Side chains at the interface of a minibinder and an FCD domain

The surface this binder covers is made of several helices and a loop. It includes a hydrophobic stretch near the end of the target chain, a mixed polar and nonpolar helical face, and exposed backbone along the loop. The target is an FCD domain-containing protein from Pseudomonadota, possibly just one domain of it, and the binder is an 84-residue miniprotein that meets it mainly with beta strands.

Target sequence: MADPQCAAIARQGLTDAEPLVLLADDVAGAVKSGNVTDYIETDRRFHEALVSRADNPLLTRTIMGLRADMRLYGISSPEGLERQRASVSEHYEMIELAATRQTEAVAALITRHIDSWKPLMTAALRELA

Starting binder: MSTREATFSLDGESLTITATFDPEEREITADLVFTDADGRERRRRIRARTDDPHSGEAEEDGLSIAIVFDDDGRIVDWDLSVHN

A model of the two together, with the target as the first chain:
Amino acid sequence: MADPQCAAIARQGLTDAEPLVLLADDVAGAVKSGNVTDYIETDRRFHEALVSRADNPLLTRTIMGLRADMRLYGISSPEGLERQRASVSEHYEMIELAATRQTEAVAALITRHIDSWKPLMTAALRELA
Amino acid sequence: MSTREATFSLDGESLTITATFDPEEREITADLVFTDADGRERRRRIRARTDDPHSGEAEEDGLSIAIVFDDDGRIVDWDLSVHN
Repeated sequence: MADPQCAAIARQGLTDAEPLVLLADDVAGAVKSGNVTDYIETDRRFHEALVSRADNPLLTRTIMGLRADMRLYGISSPEGLERQRASVSEHYEMIELAATRQTEAVAALITRHIDSWKPLMTAALRELA
Repeated sequence: MSTREATFSLDGESLTITATFDPEEREITADLVFTDADGRERRRRIRARTDDPHSGEAEEDGLSIAIVFDDDGRIVDWDLSVHN
């Protein structure tokens, strides 16, 4: 369940967090502007940069491929917009936990971050039924 | 042409979404196949064109798809939203 790569990011200690902060700022900007494709692209860039800090390119490609297979988040719905806003603060928290070597906490946060979309996916599936 | 597919299942029902981008026509397509617990299928399709070099959106009847693609026209990310 929890991705070992998430733990690896914190285990080594995240160095030079400023590039990740700038990417998290880009996500925040996309949320504020309401531009859905900007949110998708900036969120992808943030997560790719974060997981790449474990320095395992095969694992990075695998995770990003799995992320790209997730398609029913409903990010442009009213509930999706609320989830987008909440996700911004979670990105900054991930950076801090990784930088302070909080291995269990960052893995738990990433798990919750992903799982928080599940109610929206469930609602969308039922609406399409 | 680039195609991505995802399947979601809940309580014996499933939804398969196929997202396609045709870079020559610059056309986005989403094909949805819903299968109920008895195995009966229902199908929906939405389509649109995009002039944006790296993204596009399509909306019809309360469904919205957003697609992001690279310079070669390969889909690198996408999302389907249902609006009330």

Every structure here is a model, and each gain, loss or unchanged result is a computed estimate rather than a measurement. Each mutant carries substitutions in the binder and is compared with its parent, the best design up to that point.

Mutant 1. E13M gives a predicted gain. The binder's Glu13, on strand 2, only grazes target Ala129. Methionine also makes light contact, but extends it to target Leu125 and Arg126, while binder Arg42 loses a hydrogen bond to the Ala129 backbone. An uncharged side chain may suit this largely nonpolar spot, though such faint contacts are thin evidence. This mutant becomes the parent.

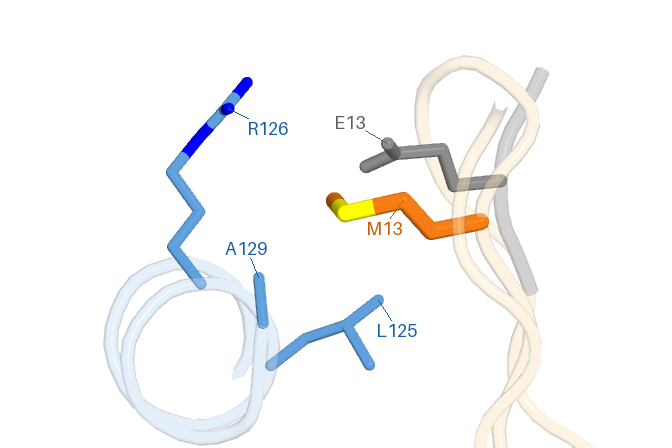
E13M, with the old side chain in gray, the new one in orange, and target Leu125, Arg126 and Ala129 in blue. Here and below, any dashes link polar atoms that lie close in one sampled model; the discussion ignores those that don't recur across predictions.

Mutant 2. R42Y is expected to hurt. From strand 4, the binder's Arg42 donates a hydrogen bond to the backbone of target Leu128, whereas tyrosine finds no lasting contact. Carbonyls at the end of a helix are good partners for a long, positively charged donor, which probably explains the preference. Arginine stays.

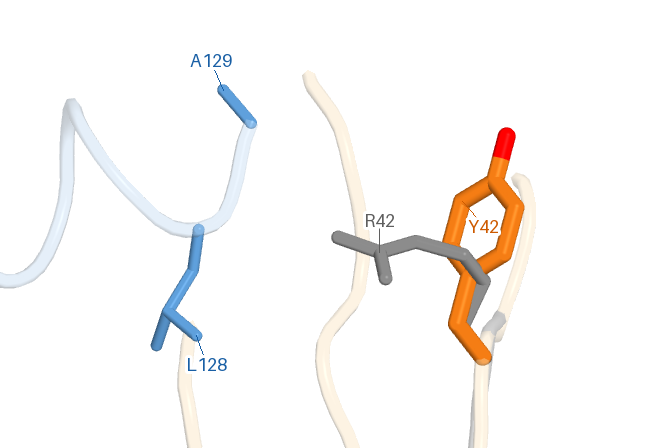
R42Y beside target Leu128 and Ala129.

Mutant 3. With W78F, the prediction is essentially unchanged. Binder Trp78, on strand 7, hydrogen-bonds to the backbone of target Ala68 and Asp69 and rests against Asp69 and Met70. Phenylalanine has no ring NH to donate and lies against target Arg71 instead. New packing elsewhere, including binder Leu15 on target Leu72, may offset the missing bonds. The parent keeps tryptophan.

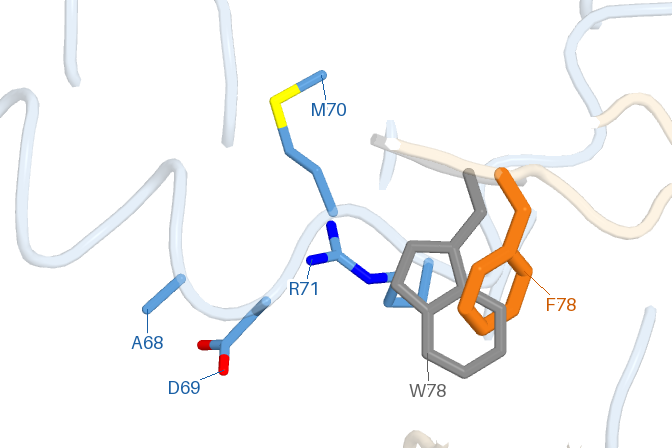
W78F with target Ala68, Asp69, Met70 and Arg71.

Mutant 4. S55I brings a predicted loss. The binder's Ser55, on strand 5, both touches target Thr37 and hydrogen-bonds to it. With isoleucine the complex cannot be modelled reliably, so the new contacts are unknown. Trading a small hydroxyl for a bulkier branched hydrocarbon plausibly removes the bond and crowds the site. Serine is retained.

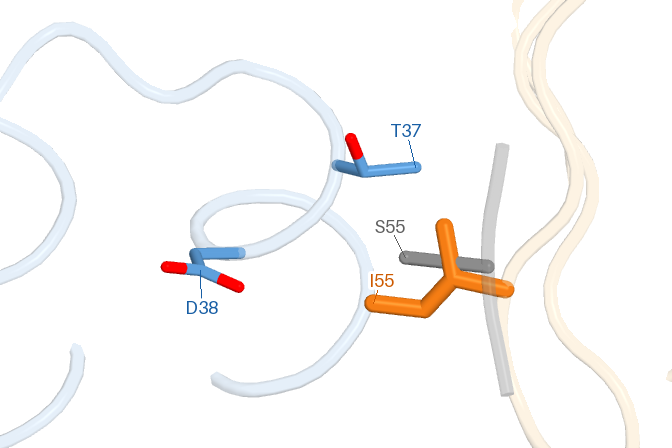
S55I near target Thr37 and Asp38.

Mutant 5. D77E and S81W together are expected to hurt badly. Both lie on binder strand 7. Asp77 forms salt bridges with target Arg67 and Arg71 and packs against Ile40 and Arg44, while Ser81 hydrogen-bonds to target Ser76 and the backbone of Ile75 and Ser76. The mutant has no dependable binding arrangement. Glutamate keeps the charge but lengthens its reach, and tryptophan replaces a small hydroxyl with a large ring. Either could be responsible, and neither is kept.

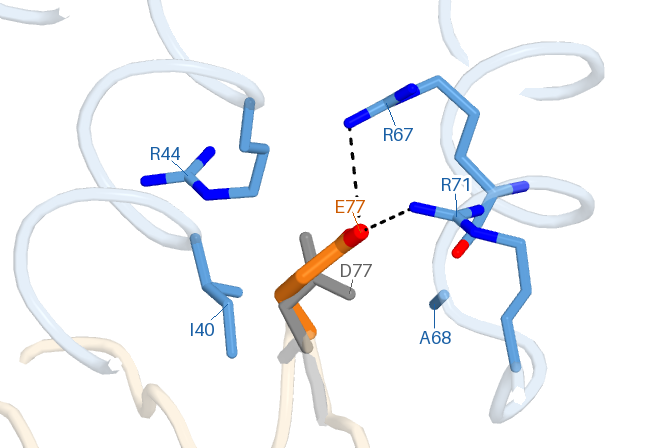
D77E among target Ile40, Arg44, Arg67, Ala68 and Arg71.

Mutant 6. The pair L15M and L80F is expected to help. On binder strand 2, Met15 covers target Leu125 and Leu128 as leucine did. On strand 7, Phe80 preserves the packing against target Leu72 and the backbone bond to Gly74, though not the one to Arg71. Nearby, binder Met13, Ile17 and Leu32 gain packing on target Leu125, Leu72 and Leu128 respectively, while Phe8 and Leu10 give up some of theirs. The hydrophobic cluster may fit better overall, but the credit cannot be divided. Both substitutions enter the parent.

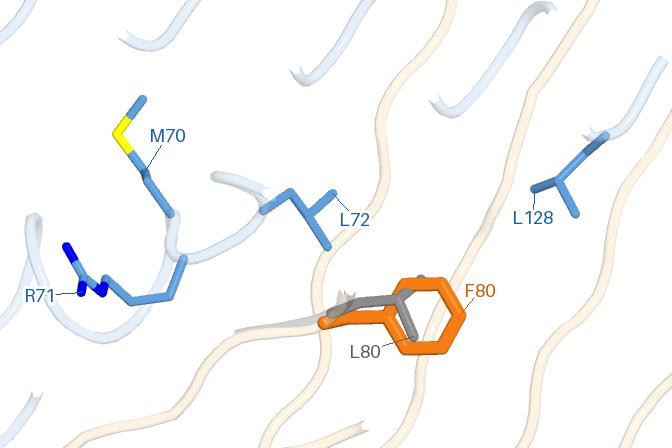
L80F with target Met70, Arg71, Leu72 and Leu128.

Mutant 7. A predicted loss follows M15I. The binder's Met15 reaches both Leu125 and Leu128 of the target, but isoleucine reaches only Leu125. Binder Leu32 also loses touch with Leu128. Isoleucine is shorter and branches next to the backbone, so it probably cannot span the patch as flexible methionine does. Met15 remains.

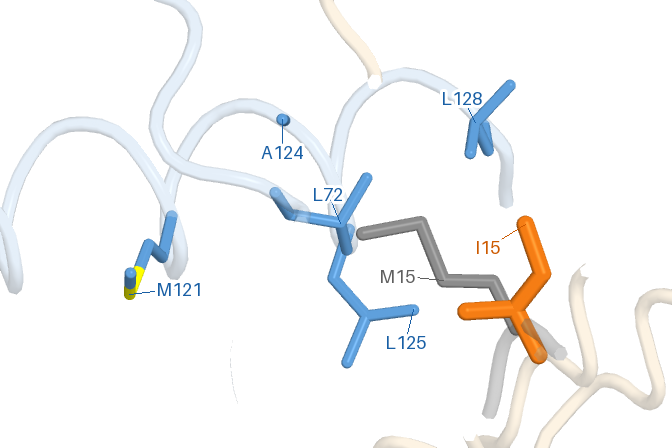
M15I facing target Leu72, Met121, Ala124, Leu125 and Leu128.

Mutant 8. Combining V68Y with S81Q produces a large predicted loss. Binder Val68, on strand 6, sits against target Thr37, Ile40 and Glu41, and tyrosine gives up Glu41. Binder Gln81 still hydrogen-bonds to target Ser76, but lacks serine's bonds to the backbone of Ile75 and Ser76 and its contact with Gly74. Binder Ser55 also comes away from Thr37. Larger side chains may disturb these close fits, although their separate effects are unknown. Both are discarded.

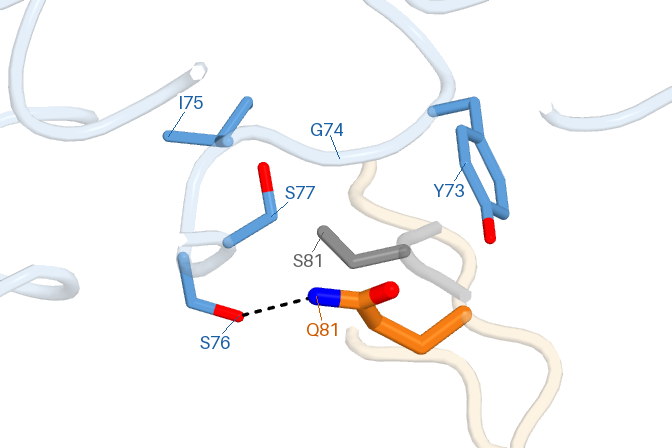
S81Q along the target loop from Tyr73 to Ser77.

Mutant 9. F8M with F80L is expected to hurt. On binder strand 1, Phe8 covers target Met121, Thr122 and Leu125, whereas methionine leaves that helix for Leu72. Restoring leucine at binder position 80 preserves the contacts with target Leu72 and Gly74. The clearest difference is thus at position 8, but both aromatic rings go at once and either may matter. The parent keeps both phenylalanines.

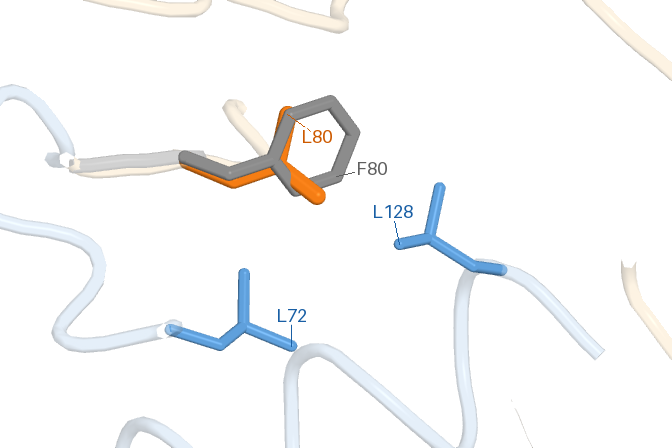
F80L with target Leu72 and Leu128.

Mutant 10. For G56F, the result is a predicted loss. Position 56, on binder strand 5, hardly meets target Thr37 as either glycine or phenylalanine. Its neighbors shift, however: binder Ser55 loses its hydrogen bond to Thr37 and Glu57 gains one. Binder Ile17 also loses its packing on target Leu72, and Ser64 its bond to target Ser76. The ring adds almost no interface, so its cost is probably indirect. Glycine stays.

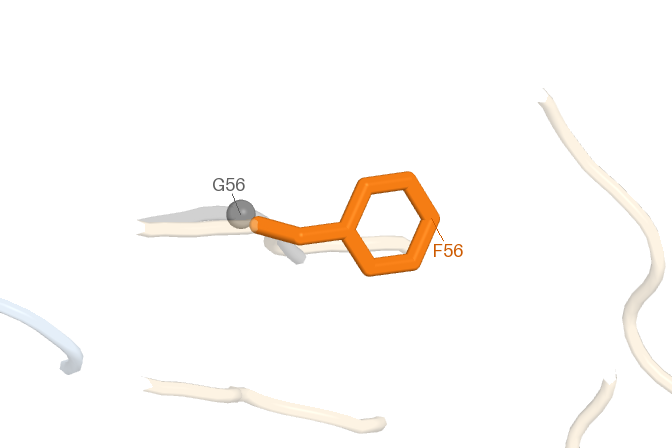
G56F, with no target residue near enough to be drawn.

Mutant 11. M15L and V82I are jointly expected to hurt. Binder Leu15 retains target Leu128 but not methionine's contact with Leu125, and binder Leu32 loses Leu128. On strand 7, Ile82 touches target Ala124, Glu127 and Leu128 just as valine does. Thinner coverage of the target leucines is a possible cause, but this pair does not isolate it. Neither substitution is carried forward.

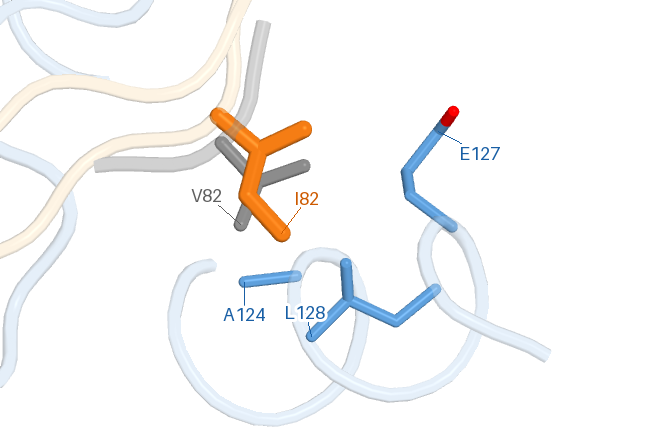
V82I against target Ala124, Glu127 and Leu128.

Mutant 12. A66K causes a severe predicted loss. The binder's Ala66, on strand 6, lightly brushes target Val36, Thr37 and Ile40, and with lysine no trustworthy complex emerges. A long, charged side chain probably finds neither room nor a partner on this mostly nonpolar surface. A residue with little contact can still be hard to replace, and alanine is kept.

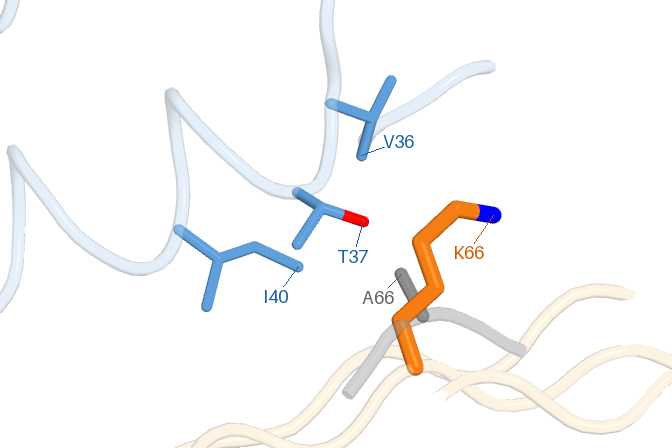
A66K facing target Val36, Thr37 and Ile40.

Mutant 13. R42I with I67Y is expected to hurt greatly. In the parent, binder Arg42 hydrogen-bonds to the backbone of target Leu128, and binder Ile67, on strand 6, only skims target Thr37. The mutant's placement is too uncertain to read contacts from. An isoleucine side chain cannot supply the bond, which fits the result for R42Y, but Tyr67 may add a cost of its own. The parent is unchanged.

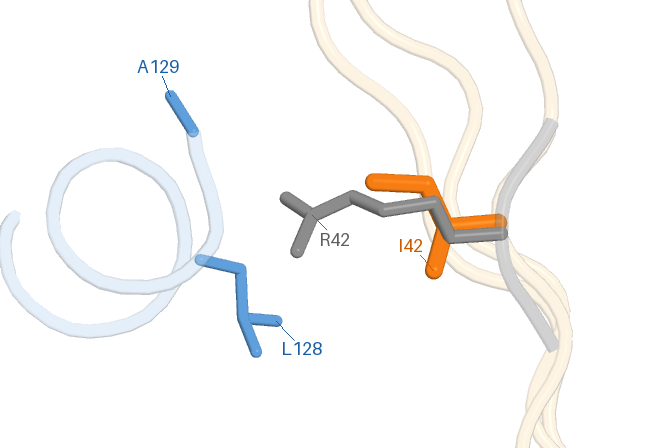
R42I near target Leu128 and Ala129, with the mutant overlaid on the parent's pose.

Mutant 14. F34V yields a predicted gain. From strand 3, binder Phe34 contacts target Leu125, Leu128 and Ala129, while valine keeps Leu128 and Ala129. Around it, binder Met13 settles against Ala129, Phe80 against Leu128 and Ser81 against target Ser76, although Met15 leaves Leu128. Removing the ring may give neighboring side chains room to fit the helix end. Val34 joins the parent.

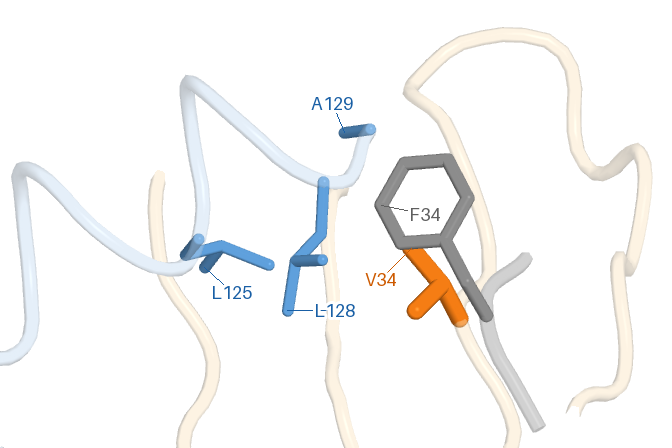
F34V beside target Leu125, Leu128 and Ala129.

Mutant 15. E57L is expected to hurt. Binder Glu57, on strand 5, lies against target Thr37, and leucine makes no persistent contact with the target. A longer side chain with a polar tip may be better suited to this threonine than a purely nonpolar one. Glutamate is retained.

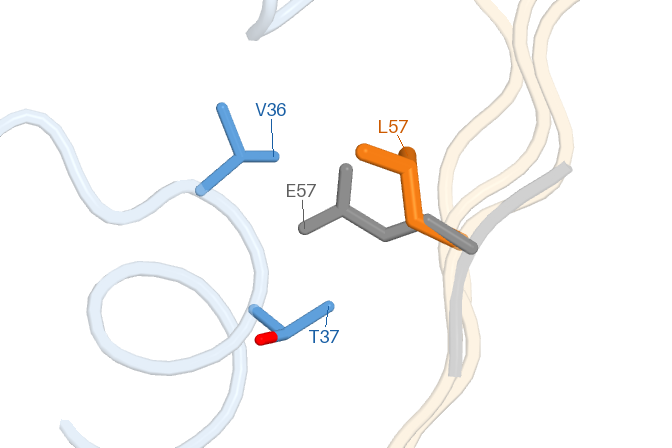
E57L near target Val36 and Thr37.

Mutant 16. I17V is expected to help. Isoleucine and valine at this position on binder strand 2 both pack against target Leu72. Binder Met15 gains contact with target Met121, while Phe80 loses Leu128. Trimming one carbon may ease packing within the cluster, though the contacts do not clearly explain the gain. This mutant becomes the parent.

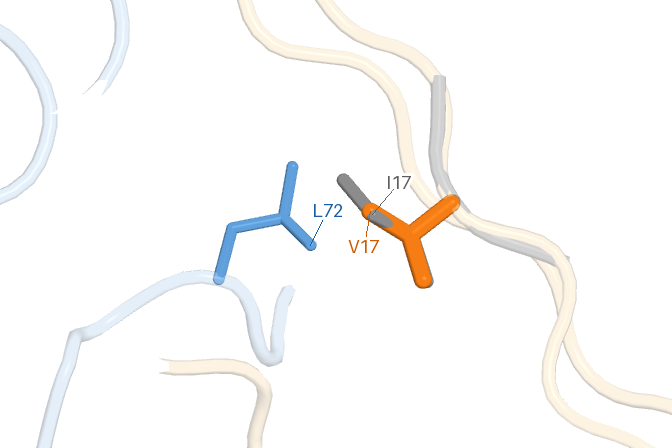
I17V next to target Leu72.

Mutant 17. V82I, made alone, gives a predicted loss. Binder Val82 and its replacement both rest on target Ala124 and Leu128, so the contacts offer no explanation, although the extra carbon may fit poorly. The result suggests that V82I also contributed to the loss in mutant 11. Valine stays.

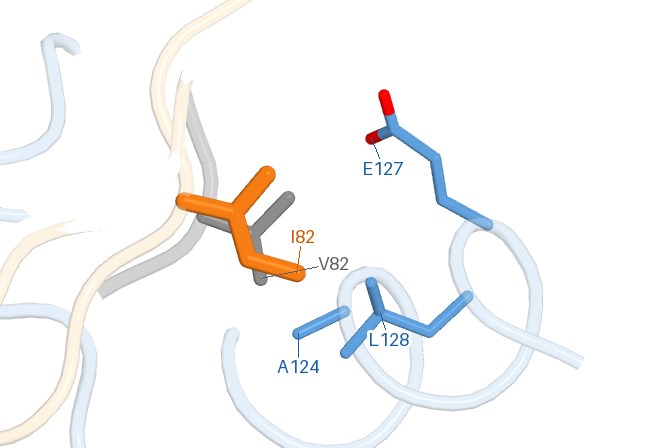
V82I with target Ala124, Glu127 and Leu128.

The best design is mutant 16, carrying E13M, L15M, I17V, F34V and L80F. It is predicted to be far better than the starting binder, and its interface is modelled with confidence.

Final binder: MSTREATFSLDGMSMTVTATFDPEEREITADLVVTDADGRERRRRIRARTDDPHSGEAEEDGLSIAIVFDDDGRIVDWDFSVHN

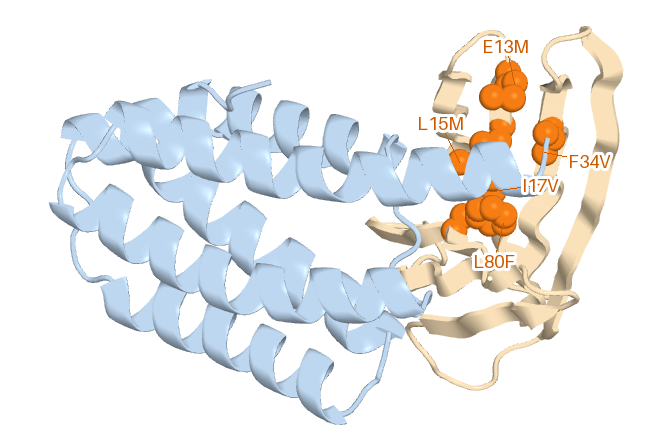
The final complex, with the target in pale blue, the binder in pale orange, and side chains that differ from the start as orange spheres.

The predictions favor a carefully sized hydrophobic cluster over target Leu72, Met121, Leu125, Leu128 and Ala129, where all the retained substitutions lie. On the binder, that means flexible methionines at 13 and 15 and compact valines at 17, 34 and 82. Phenylalanines at 8 and 80 complete the cluster, though they are tested only in combinations. More bulk is not reliably useful here.

Along the target loop, the models favor keeping binder strand 7 bonded to the exposed backbone, with Asp77 facing target Arg67 and Arg71 and a small hydroxyl at 81 beside target Ser76. The evidence for those side chains also comes from paired substitutions. Binder position 78 accepts tryptophan or phenylalanine, and Arg42 is preferred as a donor to the backbone of target Leu128.

Near target Thr37 and Ile40, the predictions favor polar Ser55 and Glu57, small Gly56 and Ala66, and probably Val68 on the binder. The changes to avoid are added bulk on this face, a long charged side chain at 66, and nonpolar replacements for the polar residues that meet Thr37.